Nanobody variants against Streptomyces alkylmercury lyase

Target, alkylmercury lyase: MNQPETTTRITVLTVPGCPNAPLVRVRIATALAGRTVPVDRVEVPDEEEAVRRGMNGSPAVLVNGTDPFAEPGVRPSLSCRLYRHADGTTDGAPTVADLRRALAASGPAGTPGEG

Starting nanobody: QVQLQESGGGLVQPGSSLRLSCAASGFTFSKYLMHWVRQAPGKGPEWVSIISPKGDESNYATSVKGRFSISRDNPSKTLYLQMNSLRPEDSAVYYCAREPEGFGTFTFYAYDLDYRGQGTQVTVSS

Predicted complex (target, then binder):
């Protein structure tokens, strides 16, 4: 069993009843296929918690406490979040490819192999 | 109590198709993301596929994409995996698994799924 010096950690932040929670969870599961990564699921019911947690709209995905998809100047909010993809489409979650890229960029030295 | 029962496996030749079923009971099936995971002898579990509660979002491991199709029928509380163009490397015990709902920490997201069945054996031999 391997134990890396540091572990990557994902946090999924959603408002109560977020309609895109299933979408982001499908894509996270796909991006994590074959990896053991802790995933925190956190409900964010108000603006104070959104600020504390760094939720820039719902759903948000943090990798090691940082939102890798945040645009400059974005502020924490409870609003529905849209993600613009490289192919010009938009929906309520990062793509699998973008999640994999964010995970690789935030990994410790000796980034785990691609699966 | 939560129960999952896999069926539909068998011994087939390469290129064949099989459809696996997973009968669920003891919980509100339509509220849960569901997964297929497989495990070959001497290997760790390999995630295969996921489907959203309404069945409108799904995805697959790269090794099976284009050949396998996950679906669900919420009224009958049944999850399916249609497996086409089977290859010897698809040989494994296949398990359906429920993704836990709620909030909190999941230490091994891909491996911390809720398995309740004995699995169904798929053997593809030339």

The site spans a target helix carrying P22, L23, R25, V26, A29 and T30, a loop from A33 to P38, and a strand from V39 to E43. Numbering is sequential along each chain, not an antibody scheme. However plausible, the structures and binding effects here are computed predictions, not measurements. Each variant alters the running best, initially the starting nanobody.

1. In the binder's CDR3, E99 forms salt bridges with target R25 and R41, while F106 lies against target R41 and pairs backbones with V39. Is the E99->V/F106->W variant a poorer binder than the running best? Prediction: Yes, far poorer. No reliable pose emerges. Removing the charge that serves both arginines is a likely cause, though the larger ring may contribute.

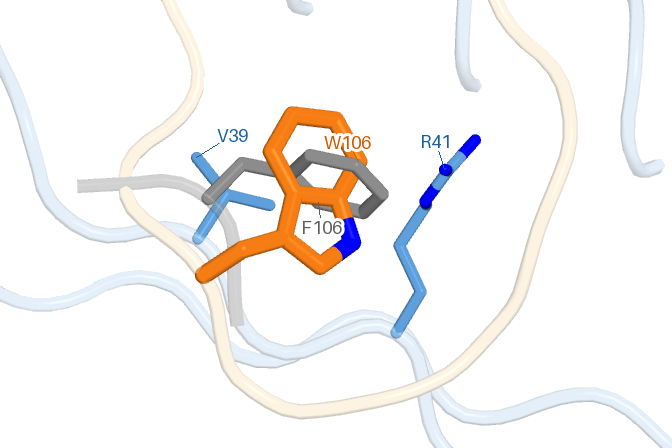
F106->W beside target V39 and R41, with the old side chain gray, the new one orange and target residues blue. Each close-up shows one of several predicted models, with close polar atoms joined by dashes; the description keeps to bonds found in a majority of the models.

2. Binder E99 bridges both target arginines, E101 only grazes target R41, and Y111 has no steady contact. Does E99->Q/E101->Y/Y111->D outperform the running best at binding? Prediction: No, it underperforms. Q99 meets target R41 without a salt bridge, Y101 skims both arginines, and D111 finds no lasting partner. Binder F108 also shifts toward the target helix. Lost charge pairing probably matters.

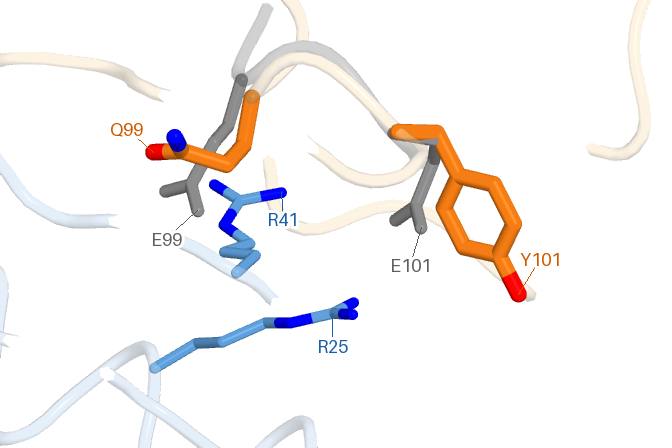
E99->Q/E101->Y with target R25 and R41.

3. Binder G104 pairs backbones with target R41, while F108 and Y109 rest on target T36 and A29, respectively. Is G104->F/F108->Q/Y109->W tolerated without loss of affinity? Prediction: No, much affinity is lost. The binder cannot be placed with confidence. A ring at 104 may obstruct backbone pairing, but any of the replacements could contribute.

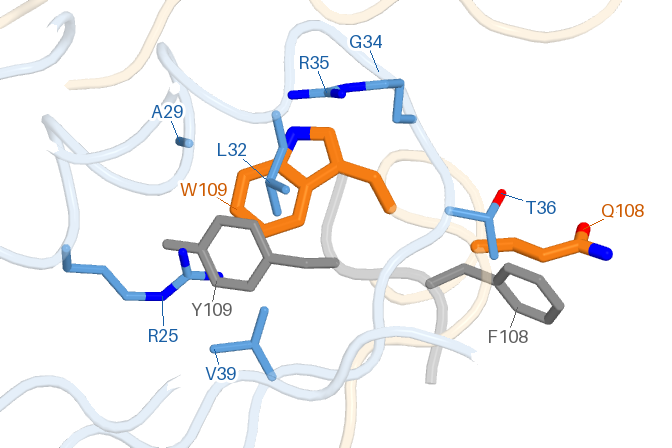
F108->Q/Y109->W near target residues including A29, L32 and T36.

4. Binder G104, which has no side chain, hydrogen-bonds to the backbone of target R41. Tighter or looser binding after G104->W alone? Prediction: Much looser. The pose becomes uncertain. Bulk at this position is evidently enough to do harm, probably because the backbones must approach closely.

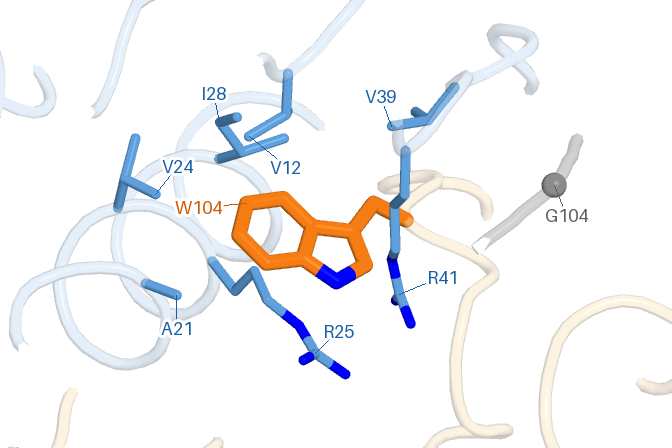
G104->W laid onto the earlier design's pose, near target R25, I28, V39 and R41.

5. Binder P53 touches target P22, F103 covers target R41 to E43, and T105 hydrogen-bonds to target D40. Up, down or flat: how does P53->M/F103->K/T105->D affect binding? Prediction: Sharply down. Without a dependable pose the cause is uncertain, but lysine near target R41 and aspartate near target D40 could both be repelled.

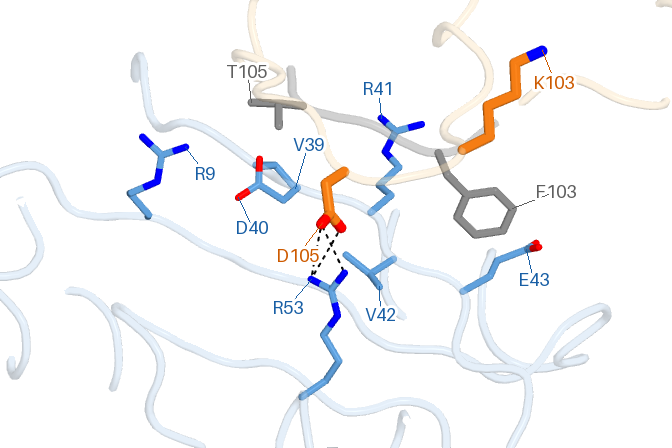
F103->K/T105->D with target V39 to E43 and nearby arginines.

6. In the binder's CDR2, E57 contacts target L23 and N59 contacts target T30. If E57->I/N59->R went in, would the complex be more or less stable? Prediction: Less stable. Both keep their partners and also reach target V26, but R59 sits near target R27. Repulsion may outweigh the added packing.

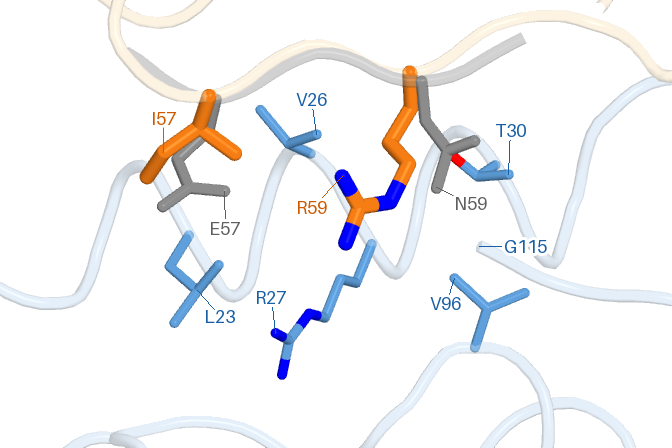
E57->I/N59->R near target L23, V26, R27 and T30.

7. The backbone of binder P100 hydrogen-bonds to target R25 and R41, and F106 engages target V39 and R41. Is P100->Y/F106->D a poorer binder than the running best? Prediction: Yes, poorer. D106 keeps the backbone bond to target V39 and gains a salt bridge with R41, but Y100 loses proline's hydrogen bonds. Proline may hold the loop in a shape worth more than the added charge.

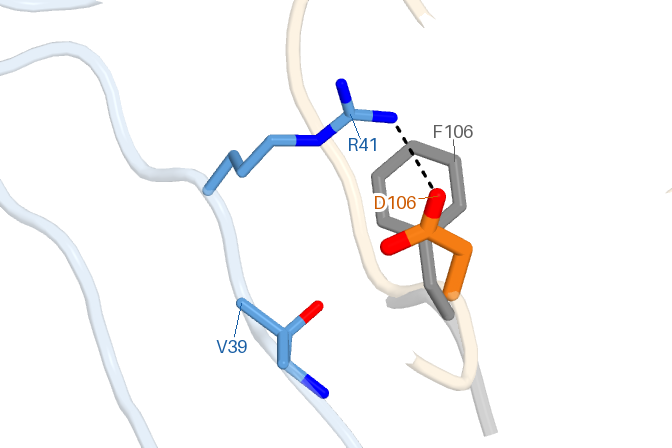
F106->D with target V39 and R41.

8. Binder E101 makes only glancing contact with target R41. Does E101->D outperform the running best at binding? Prediction: Yes, it outperforms and becomes the running best. D101 forms a salt bridge with target R25. Since the charge is unchanged, the shorter side chain probably positions it better.

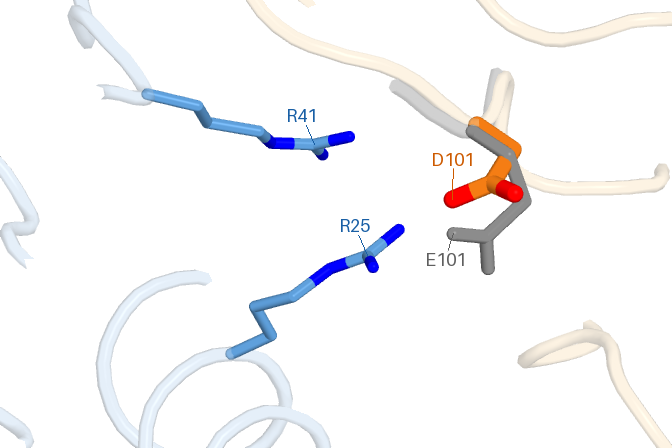
E101->D with target R25 and R41.

9. Binder I50, in CDR2, sits against target V26. Is I50->T tolerated without loss of affinity? Prediction: No, the loss is large. T50 still touches target V26, and binder F108 gains target G34, so the contacts alone do not explain it. A smaller, polar side chain may cover this hydrophobic spot poorly.

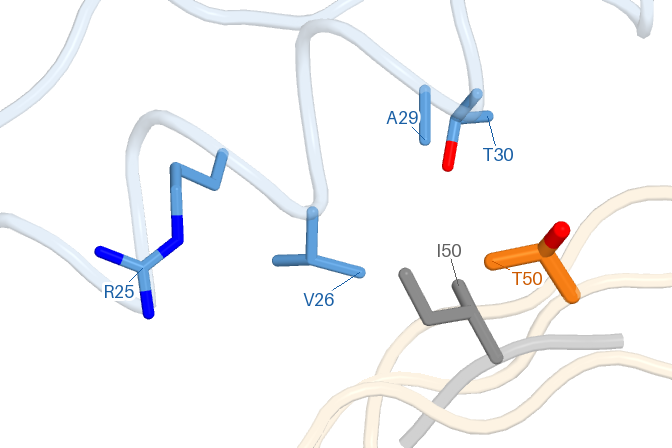
I50->T with target R25, V26, A29 and T30.

10. In the running best, binder E57 lies against target L23 and V26. Tighter or looser binding after E57->L? Prediction: Neither, really, and the replacement is not kept. L57 touches target P22 and L23. Binder W47 gains target A33, while binder L33 loses target P22. These exchanges seem to cancel.

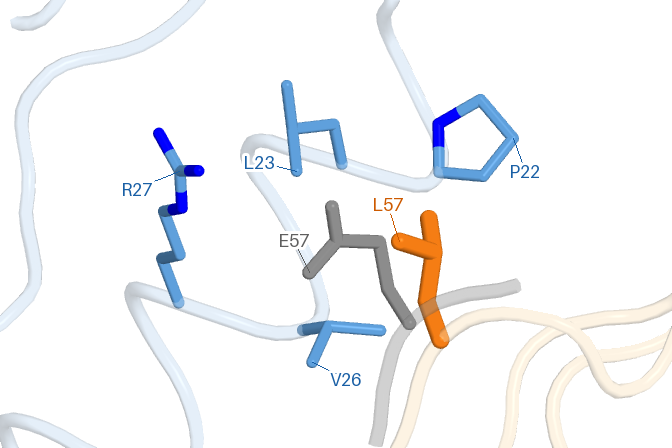
E57->L with target P22, L23, V26 and R27.

11. Binder L33, in CDR1, covers target P22, R25 and V26, while T107 brushes target T36 to P38. Does binding go up, down or stay flat with L33->Y/T107->M? Prediction: Flat, so the running best stands. Y33 keeps the same partners, and M107 settles against target T36 and P38. With small contact shifts elsewhere, the extra bulk apparently brings no net benefit.

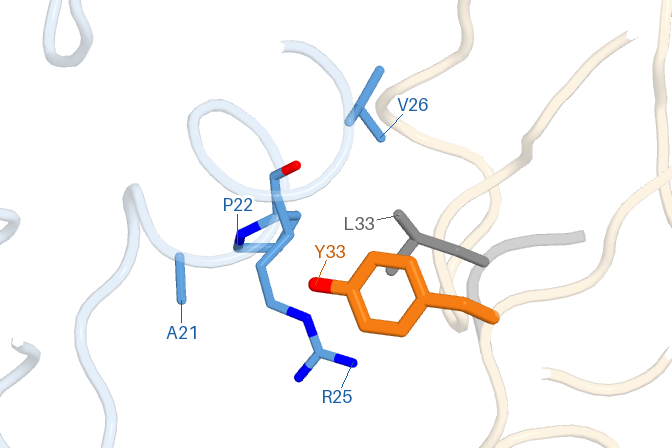
L33->Y with target A21, P22, R25 and V26.

12. Binder L33 meets target P22, R25 and V26, S52 grazes target V26, and Y109 rests on target A29 and L32. Would L33->F/S52->D/Y109->G make the complex more or less stable? Prediction: More stable, and all three carry forward. F33 keeps leucine's partners, D52 reaches target P22, and G109 skims the target loop. Binder F108 gains packing with target L32 and a backbone bond to V37. Glycine may let CDR3 settle closer, though its effect is not isolated.

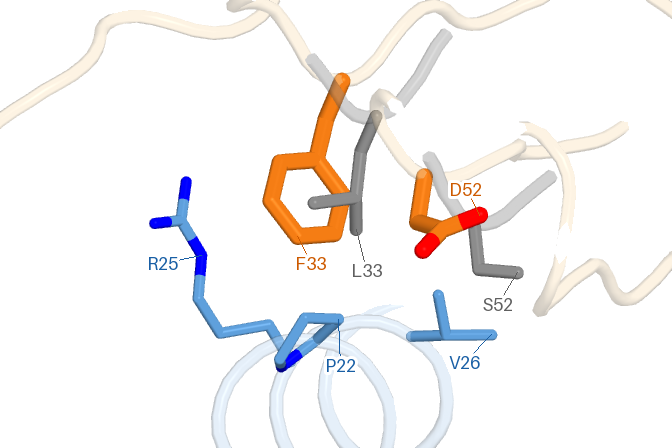
L33->F/S52->D with target P22, R25 and V26.

13. Binder F108 now contacts target L32, V39 and R41 and pairs backbones with V37, while A110 hardly reaches target G34. Is F108->L/A110->F a poorer binder than the running best? Prediction: No, it is better and becomes the running best. L108 retains only target V39, and F110 lies against target G34. A ring covering the exposed glycine backbone may outweigh the lost contacts, but neither replacement is tested alone.

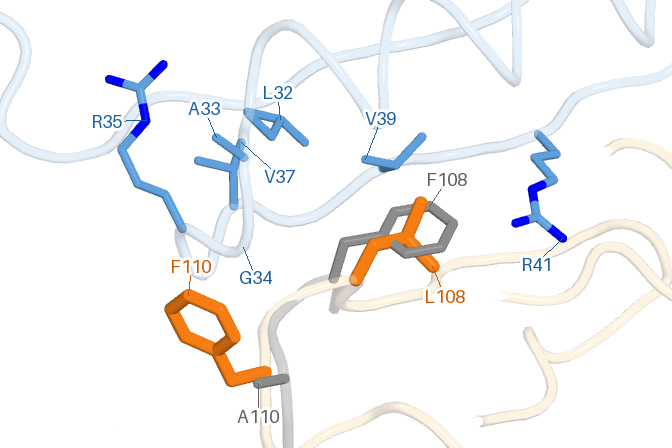
F108->L/A110->F near target L32, G34, V37, V39 and R41.

14. Binder F33 covers target P22, R25 and V26, G109 skims target G34 to T36, and F110 rests on target G34. Does F33->W/G109->D/F110->Y outperform the running best at binding? Prediction: No, it falls far short. No trustworthy pose results. Crowding at 33 or lost flexibility at 109 could be responsible, as could the new hydroxyl at 110.

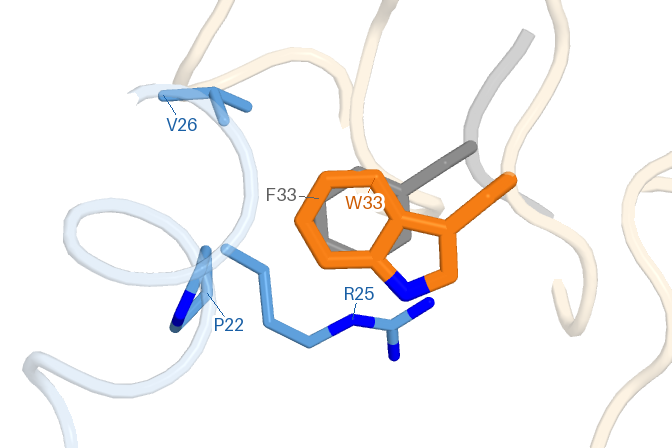
F33->W with target P22, R25 and V26.

15. Binder E99 pairs with target R25 and R41, and G109 lightly touches the target loop. Is E99->W/G109->Q tolerated without loss of affinity? Prediction: No, affinity drops steeply. The binder's placement is unresolved. Every variant replacing E99 fares worse, suggesting that its salt bridges matter, although each also carries other changes.

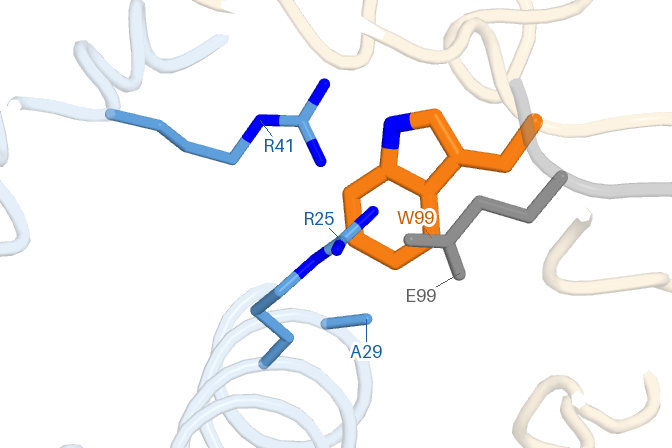
E99->W with target R25, A29 and R41.

16. Binder F33 and D52 both touch target P22, and F110 covers target G34. Tighter or looser binding after F33->L/D52->S/F110->L? Prediction: Looser. The restored L33 loses target P22 and S52 only grazes it, although binder P53 regains that contact. L110 still meets target G34. Thinner packing on the helix, the loop or both may explain the decline.

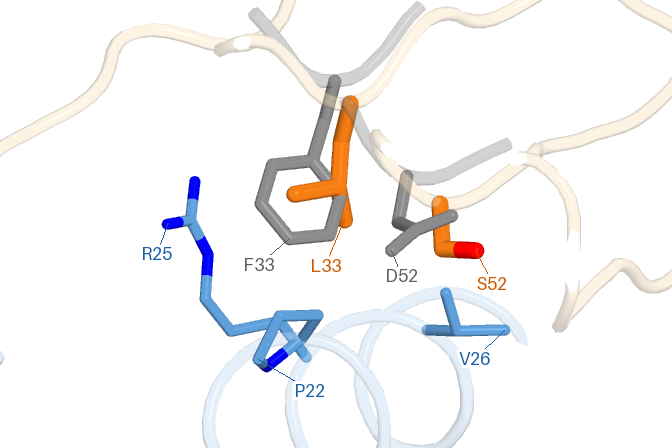
F33->L/D52->S with target P22, R25 and V26.

The overall best is variant 13, carrying L33->F/S52->D/E101->D/F108->L/Y109->G/A110->F. It has a confidently modelled interface and is predicted to bind far better than the start.

Final nanobody: QVQLQESGGGLVQPGSSLRLSCAASGFTFSKYFMHWVRQAPGKGPEWVSIIDPKGDESNYATSVKGRFSISRDNPSKTLYLQMNSLRPEDSAVYYCAREPDGFGTFTLGFYDLDYRGQGTQVTVSS

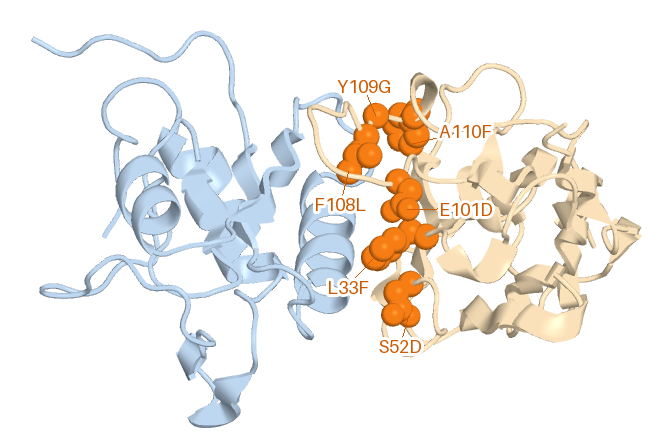
The whole final complex, with the target pale blue, the binder pale orange and side chains that differ from the start as orange spheres.

Against this target, the predictions favor acidic binder residues facing target R25 and R41: glutamate at 99 and the shorter aspartate at 101, with proline between them. They also favor a CDR3 that pairs with the target strand through the backbones of G104 and F106, supported by aromatic F103 and hydrogen-bonding T105.

On the target helix, they favor hydrophobic binder I50 against target V26, while binder position 57 accepts glutamate or leucine. Binder F33, D52 and G109 are favored as one group, and L108 and F110 as another.

The clearest things to avoid are bulk at binder position 104 and a small polar residue such as threonine at 50. Combined replacements also argue against removing the charge at 99 or placing like charges near target R27, D40 and R41.